Substitutions in a minibinder against a Peptococcus acyltransferase

The starting design is a helical minibinder of 74 residues that lays its first two helices against a largely hydrophobic surface on its target, a predicted GNAT-family N-acyltransferase from Peptococcus. All structures and outcomes here are computed, not measured, with binding judged by a model's score for the interface.

Target sequence: MVKVQWGMPAEAEAIRRTVFIEEQAFVEEFDALDDLALHLVVYDDDVPVGTARVFSNPDEPEIYRIGRVAVSKRSRKSGAGRRVMALAEALILAQGGQRVELHAQAQAKGFYEKCGYQQQGPGFMEEDCPHVLMVKELVLR

Starting design: SFEEELKEFRENVNYLGDTAMEVLGDPEVIAVILGMMYNYQVRRLRREGIELTDEKLKQLFDVVVDKTIELYNQ

This is the structural model for those sequences.
Amino acid sequence: MVKVQWGMPAEAEAIRRTVFIEEQAFVEEFDALDDLALHLVVYDDDVPVGTARVFSNPDEPEIYRIGRVAVSKRSRKSGAGRRVMALAEALILAQGGQRVELHAQAQAKGFYEKCGYQQQGPGFMEEDCPHVLMVKELVLR
Amino acid sequence: SFEEELKEFRENVNYLGDTAMEVLGDPEVIAVILGMMYNYQVRRLRREGIELTDEKLKQLFDVVVDKTIELYNQ
Repeated sequence: MVKVQWGMPAEAEAIRRTVFIEEQAFVEEFDALDDLALHLVVYDDDVPVGTARVFSNPDEPEIYRIGRVAVSKRSRKSGAGRRVMALAEALILAQGGQRVELHAQAQAKGFYEKCGYQQQGPGFMEEDCPHVLMVKELVLR
Repeated sequence: SFEEELKEFRENVNYLGDTAMEVLGDPEVIAVILGMMYNYQVRRLRREGIELTDEKLKQLFDVVVDKTIELYNQ
């Protein structure tokens, strides 16, 4: 089961509070983009276990960003992260997206590489944590 | 032409439906995704100035319906 909606659902808010605020001490987790983005939630047996948000820059509508990728701690070895990414990419393709960009925590780079992303450019600091820009081209074939 | 657009839409729906089904394994989820493809396709064709009569809208929608039924029968 999944949930997909414009604007942030309560299940996504809850997962993000646990993962980013409680576990990672993120200070400014929620922002105005939460009202504008397409949000997704993946479930295991009616329990929400993973979420992300997707959006495009109005100036470059073929380029999408995936952000706020979070998986509940208990589900991190269950493939939930791959399901989140697969759903996000399918939603992007369905809307005509051709390229995905995301800011990955440097320690998660390997996960995104297994999803077909490549680092572009040098690392940078965001929220006092090392990040890298990861990119993937999407094709309908 | 609308006929060329319809052919291309069918190919894209078939490809995305099949590839998403392999990874997600849930035809209800895929049906939602294909519905979004329909909505995007209709908006895009209207922006490009293509007149979408009720018959043309049904042809586009039937592409999604036919694929959804196919996936439920797997």

From binder helix 1, Asn12 and Tyr15 rest on the target's Leu140, and Tyr15 also meets Arg141. Binder Leu16, Val23 and Leu24 lie along a target helix, covering Ala86, Leu87, Ala90, Leu93 and Ala94. From binder helix 2, Val29 meets the target's strand residue Val2, while Ile33, Met36, Met37 and Tyr40 follow the same target helix from Ala90 to the loop at Gly96. All substitutions are in the binder, each set made on the best design so far.

The first mutant, N12D, L16A, L24K and M36E, is predicted to bind far worse and is dropped. The model cannot place it reliably, so only the old contacts offer clues. Alanine removes most of the side chain that covered the target's Ala90, Leu93 and Ala94, and the other substitutions bring charges to where the binder met target Leu140, Leu87 and Leu91. Burying charge against leucines is usually costly, but the blame cannot be divided.

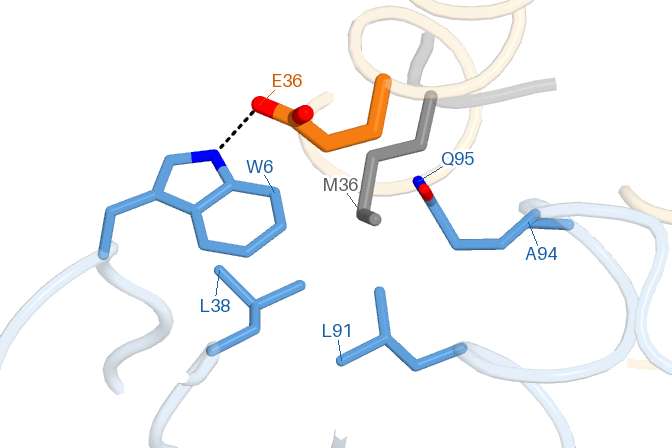
M36E near target Leu91, Ala94 and Gln95, with the old side chain gray, the new one orange and target residues blue. Throughout, dashed lines are the polar contacts of just the one model drawn; some don't hold up in repeat predictions, and the text doesn't count them.

With Y15F and I33Q, predicted binding is greatly reduced, and no dependable pose emerges. Binder position 15 loses its hydroxyl but keeps a ring. Glutamine puts a polar amide where Ile33 covered the target's Ala90, whose methyl group offers no hydrogen bond. That seems the likelier problem, though the pair is not separated.

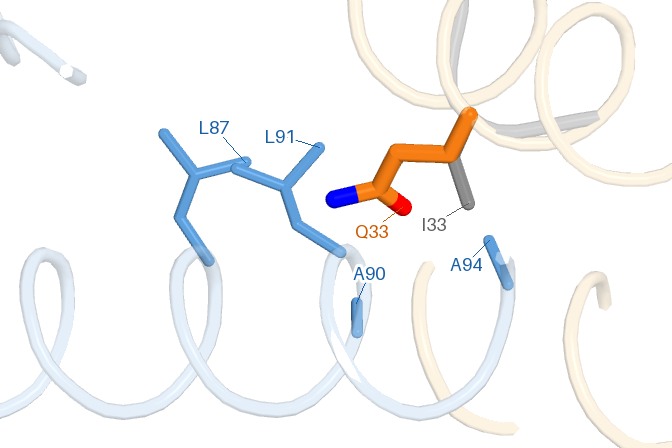
I33Q, laid onto the earlier design's pose, beside target Leu87, Ala90, Leu91 and Ala94.

The K7E and V32L mutant is superior by the score and becomes the best design so far. Binder position 7 has no lasting contact with either side chain. On helix 2, Val32 had none either, but the longer leucine reaches the target's Val4. This added hydrophobic contact plausibly explains the gain, although the charge reversal could contribute.

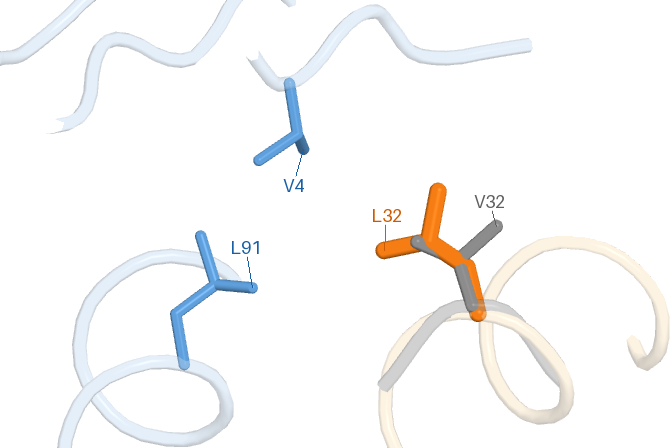
V32L with target Val4 and Leu91.

Combining L16I, L24Y, M37R and Y40W gives what is expected to be a much weaker binder, with no trustworthy pose. Isoleucine changes the branching over the target's Ala90, Leu93 and Ala94, and tyrosine brings a hydroxyl toward its Leu87. Arginine puts a charge where methionine touched target Ala94, and tryptophan enlarges the ring at Gln95 and Gly96. Any of these might spoil the fit.

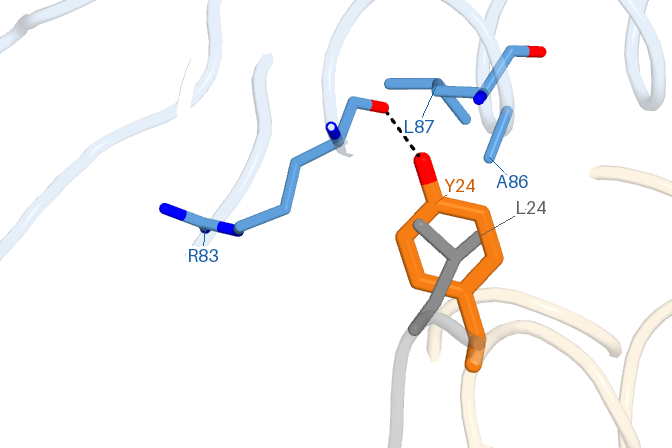
L24Y beside target Arg83, Ala86 and Leu87.

V23E, L24Y, D26N and V29W together are predicted to destabilize the complex severely, leaving its geometry uncertain. They cluster around the binder's first loop, where Asp26 only grazed the target's Met1. Glutamate replaces a hydrophobic contact with target Ala86, while large rings replace the side chains on Leu87 and Val2. Crowding or buried polarity could be responsible. Both mutants containing Tyr24 fare badly, but each has other substitutions.

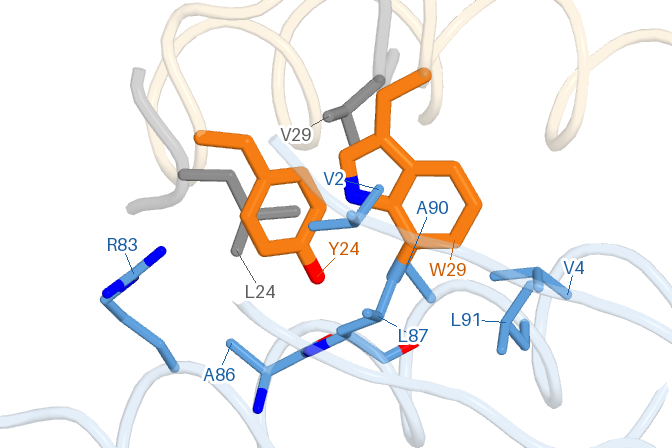
L24Y and V29W near target Val2, Val4, Arg83, Ala86 and Leu87.

The Y15F and Y40E mutant is far inferior by the score. Phe15 keeps the tyrosine's contacts with the target's Leu140 and Arg141, whereas Glu40 still meets Gln95 but loses Gly96. A flat ring can lie against the exposed backbone of a glycine, so replacing it with a carboxylate is a reasonable suspect. Still, Y15F has now appeared in two poor mutants and cannot be cleared.

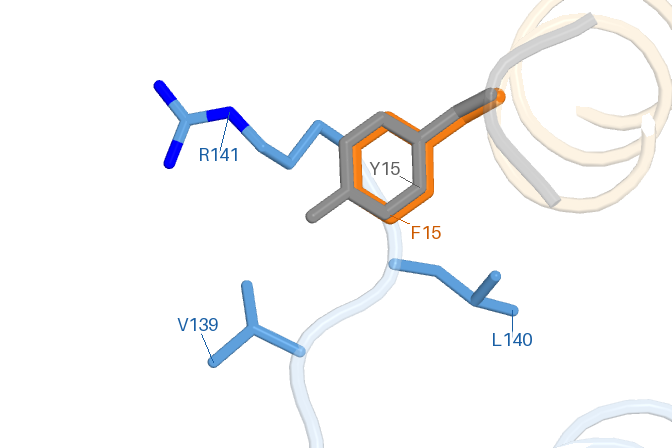
Y15F beside target Val139, Leu140 and Arg141.

A20L with L32F is predicted to bind worse. Leu20 presses on the target's Ala90, which the alanine only brushed, and Phe32 keeps the contact with Val4. Binder Ile33 gains target Leu91, but binder Leu16 gives up Ala90, Leu93 and Ala94 for Leu140. The added bulk may be wedging helix 1 away from its original seat.

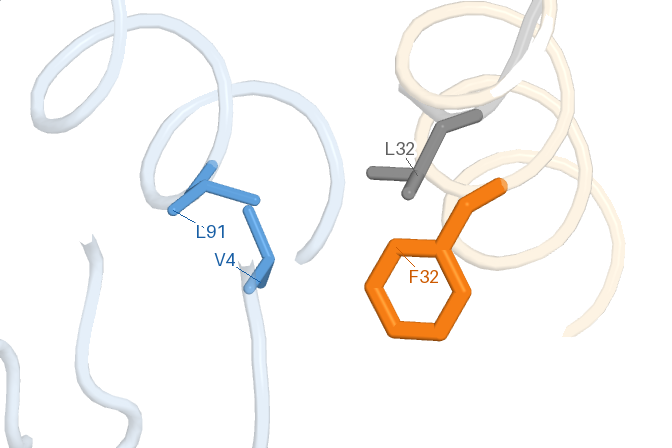
L32F with target Val4 and Leu91.

For N12E, V23N, D26E and Y40F, predicted binding is sharply reduced, and the model settles on no convincing arrangement. A charge arrives where the binder met target Leu140, and an amide replaces the valine on Ala86. The loop aspartate lengthens, and the ring at target Gln95 and Gly96 loses its hydroxyl. Added polarity at nonpolar contacts is one possible cause.

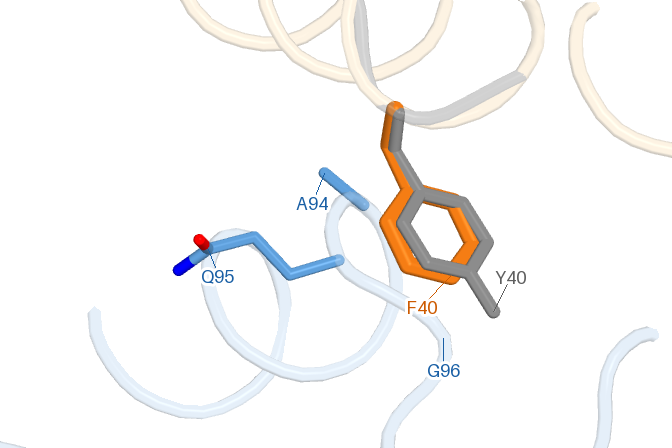
Y40F, laid onto the earlier design's pose, beside target Ala94, Gln95 and Gly96.

The N12I and L16W mutant is expected to be a far weaker binder, again without a reliable pose. Both substitutions are hydrophobic, but isoleucine adds branching beside the target's Leu140, and tryptophan may be too large for the space Leu16 fills over Ala90, Leu93 and Ala94. Mutants with alanine, isoleucine or tryptophan at 16 all fare poorly, suggesting a need for leucine's shape, though none tests it alone.

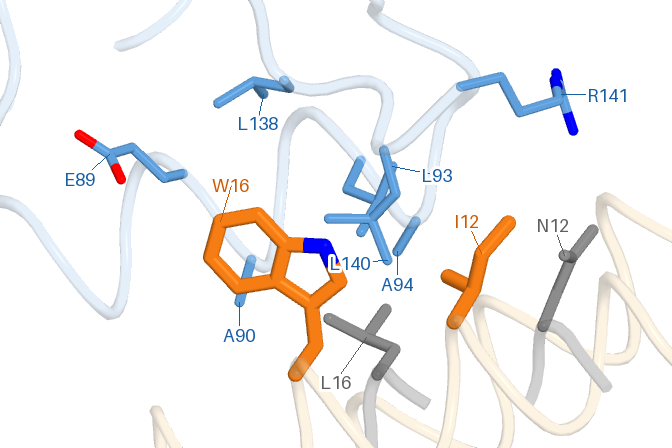
L16W and N12I near target Ala90, Leu93, Ala94 and Leu140.

A20I with I33L is inferior by the score. Ile20 makes fuller contact with the target's Ala90, and Leu33 keeps Ala90 while adding Leu91, so the contacts do not explain the decline. This is the second weaker mutant with a large residue at binder position 20, which may have limited room.

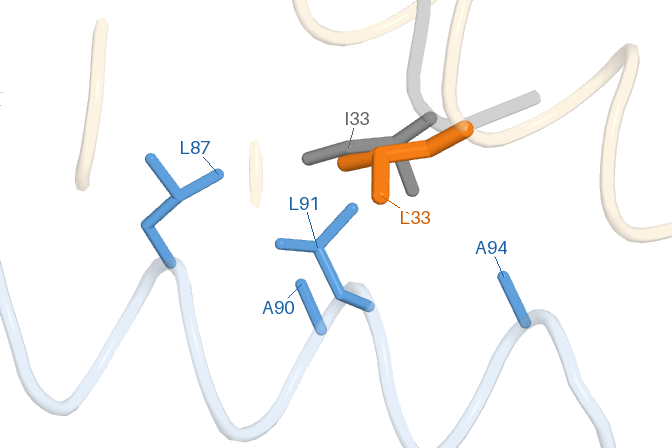
I33L among target Leu87, Ala90, Leu91 and Ala94.

The mutant with Y15W, A20V, L24F and V29L is predicted to bind much better, and all four substitutions carry forward. Trp15 keeps the target's Leu140 and Arg141 and adds a hydrogen bond to the Arg141 backbone. Val20, like alanine, only skims target Ala90. Where Leu24 touched just Leu87 in the best design so far, Phe24 spans target Val2, Arg83, Ala86 and Leu87. Leu29 retains Val2 and also reaches Leu87.

Elsewhere, binder Leu16 gains target Leu140, Ile33 gains Leu91 and Met36 gains Ala94, while binder Val23 loses Ala86. Phe24 and Leu29 appear to fill the nonpolar space between the target's strand and helix, without the hydroxyl or larger ring tried earlier. The credit nevertheless belongs to the set.

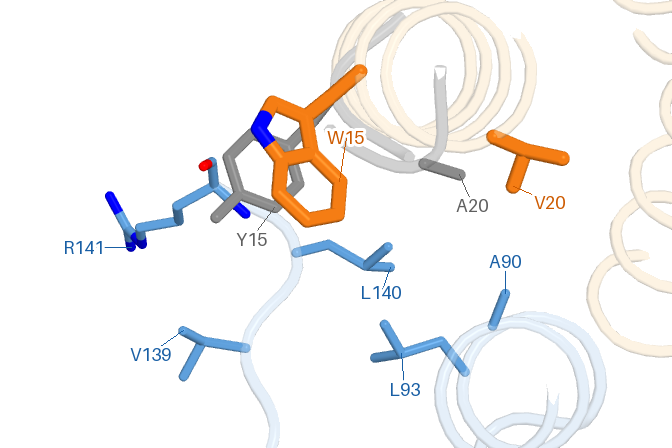
Y15W and A20V with target Ala90, Leu93, Leu140 and Arg141.

With E8I and V65A, predicted binding is improved, and both are kept. Ile8 lightly touches the target's Arg141, which glutamate did not steadily contact, and position 65 on binder helix 3 stays out of the interface. Meanwhile, binder Trp15 loses its hydrogen bond and Leu16 loses target Leu140. These contacts do not account for the gain, but they suggest the hydrogen bond is dispensable.

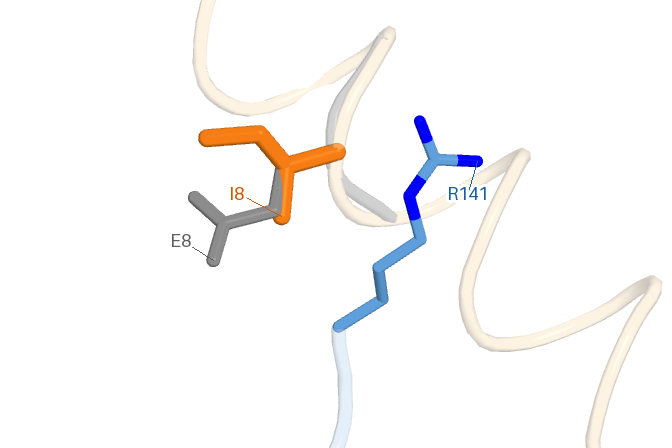
E8I beside target Arg141.

I8E, F24L, L32V and A65V, which all restore starting residues, are predicted to destabilize the complex greatly. Leu24 keeps the target's Ala86 and Leu87 but loses Val2 and Arg83, Val32 no longer reaches Val4, and Glu8 loses the light touch on Arg141. Binder Ile33 also leaves target Ala90, though Trp15 gains Leu93. The pattern supports the value of covering the target's strand, without isolating any one position.

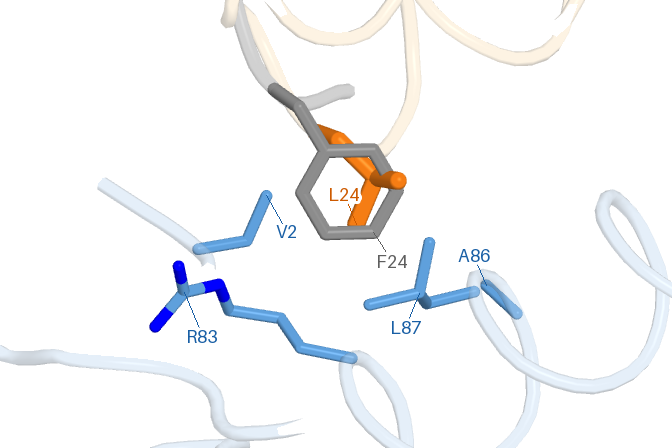
F24L with target Val2, Arg83, Ala86 and Leu87.

L57K and V64A leave predicted binding essentially unchanged and are not adopted. Both sit on binder helix 3, with no steady target contact before or after, which fits the result. An interface score says little about what removing these hydrophobic side chains might do to the binder's own folding.

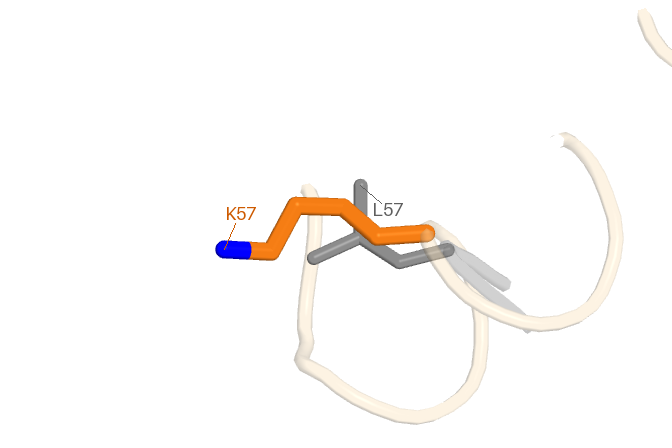
L57K, with no target residue close enough to be drawn.

The V23I, E28D, E48D and T68A mutant is expected to be a stronger binder and becomes the best design so far. Ile23 just reaches the target's Ala86, which valine had stopped contacting, and binder Ile33 gains target Ala94. The other substitutions, on helices 2 and 3, make no sustained contact. Slightly closer packing may help, but the source of the gain is uncertain.

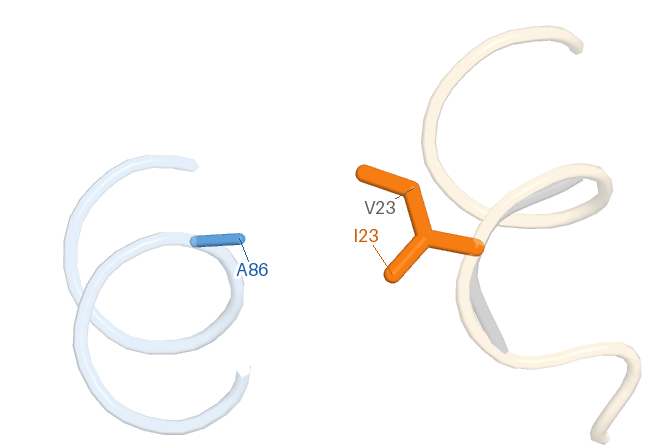
V23I beside target Ala86.

N12V with D26W is predicted to bind far worse and is set aside. Val12 still rests on the target's Leu140. However, binder Asp26 had come to form a hydrogen bond with the backbone of target Val2, and tryptophan loses it without making a steady contact of its own. Binder Ile33 loses target Ala94, while Trp15 gains Leu93. The missing polar anchor is a plausible cause, although every mutant that replaces Asn12 also fares badly.

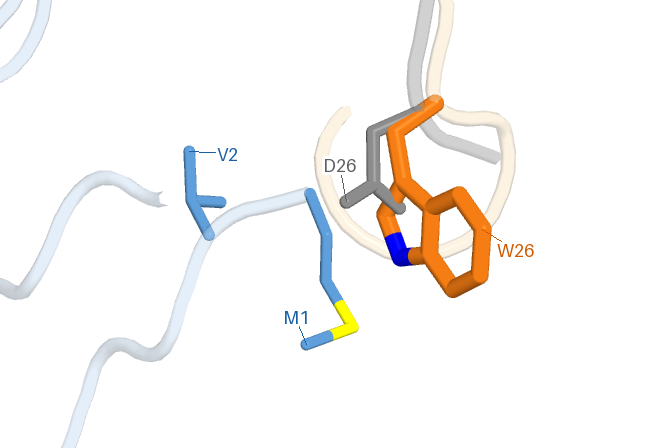
D26W near target Met1 and Val2.

The best design overall carries K7E, E8I, Y15W, A20V, V23I, L24F, E28D, V29L, V32L, E48D, V65A and T68A. It is predicted to bind far better than the start, with a confidently modelled interface.

Final design: SFEEELEIFRENVNWLGDTVMEIFGDPDLIALILGMMYNYQVRRLRRDGIELTDEKLKQLFDVVADKAIELYNQ

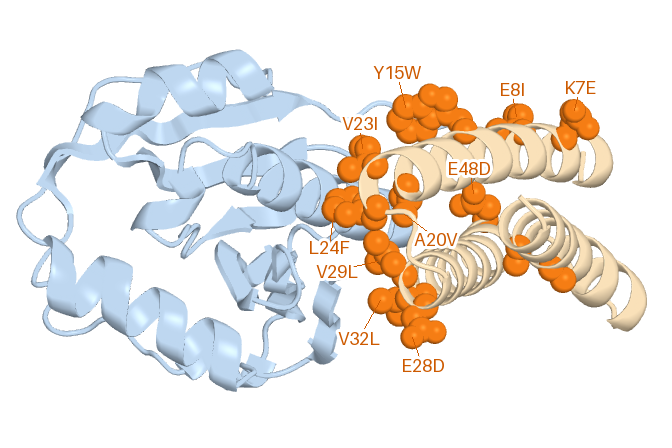
The whole final complex, with the target pale blue, the binder pale orange and side chains that differ from the start as orange spheres.

For this target, the predictions favor well-fitted hydrophobic coverage of its helix from Arg83 to Gln95 and the neighboring strand. On the binder, that means leucine at 16 over target Ala90, Leu93 and Ala94, with Ile33, Met36 and Met37 along the stretch from Ala90 to Gln95. It also means phenylalanine at 24 and leucine at 29 bridging target Val2 and Leu87, and leucine at 32 reaching Val4. At the edges, they favor binder Asn12 and Trp15 against target Leu140, Tyr40 against Gln95 and Gly96, and Asp26 hydrogen bonding to the Val2 backbone.

The predictions disfavor new charges or amides at the nonpolar contacts, anything larger than valine at binder position 20, tryptophan at 16, 26 or 29, and replacing Asn12 or Tyr40. Since the substitutions all come in groups, these preferences are inferred from combinations, and each remains to be tested alone.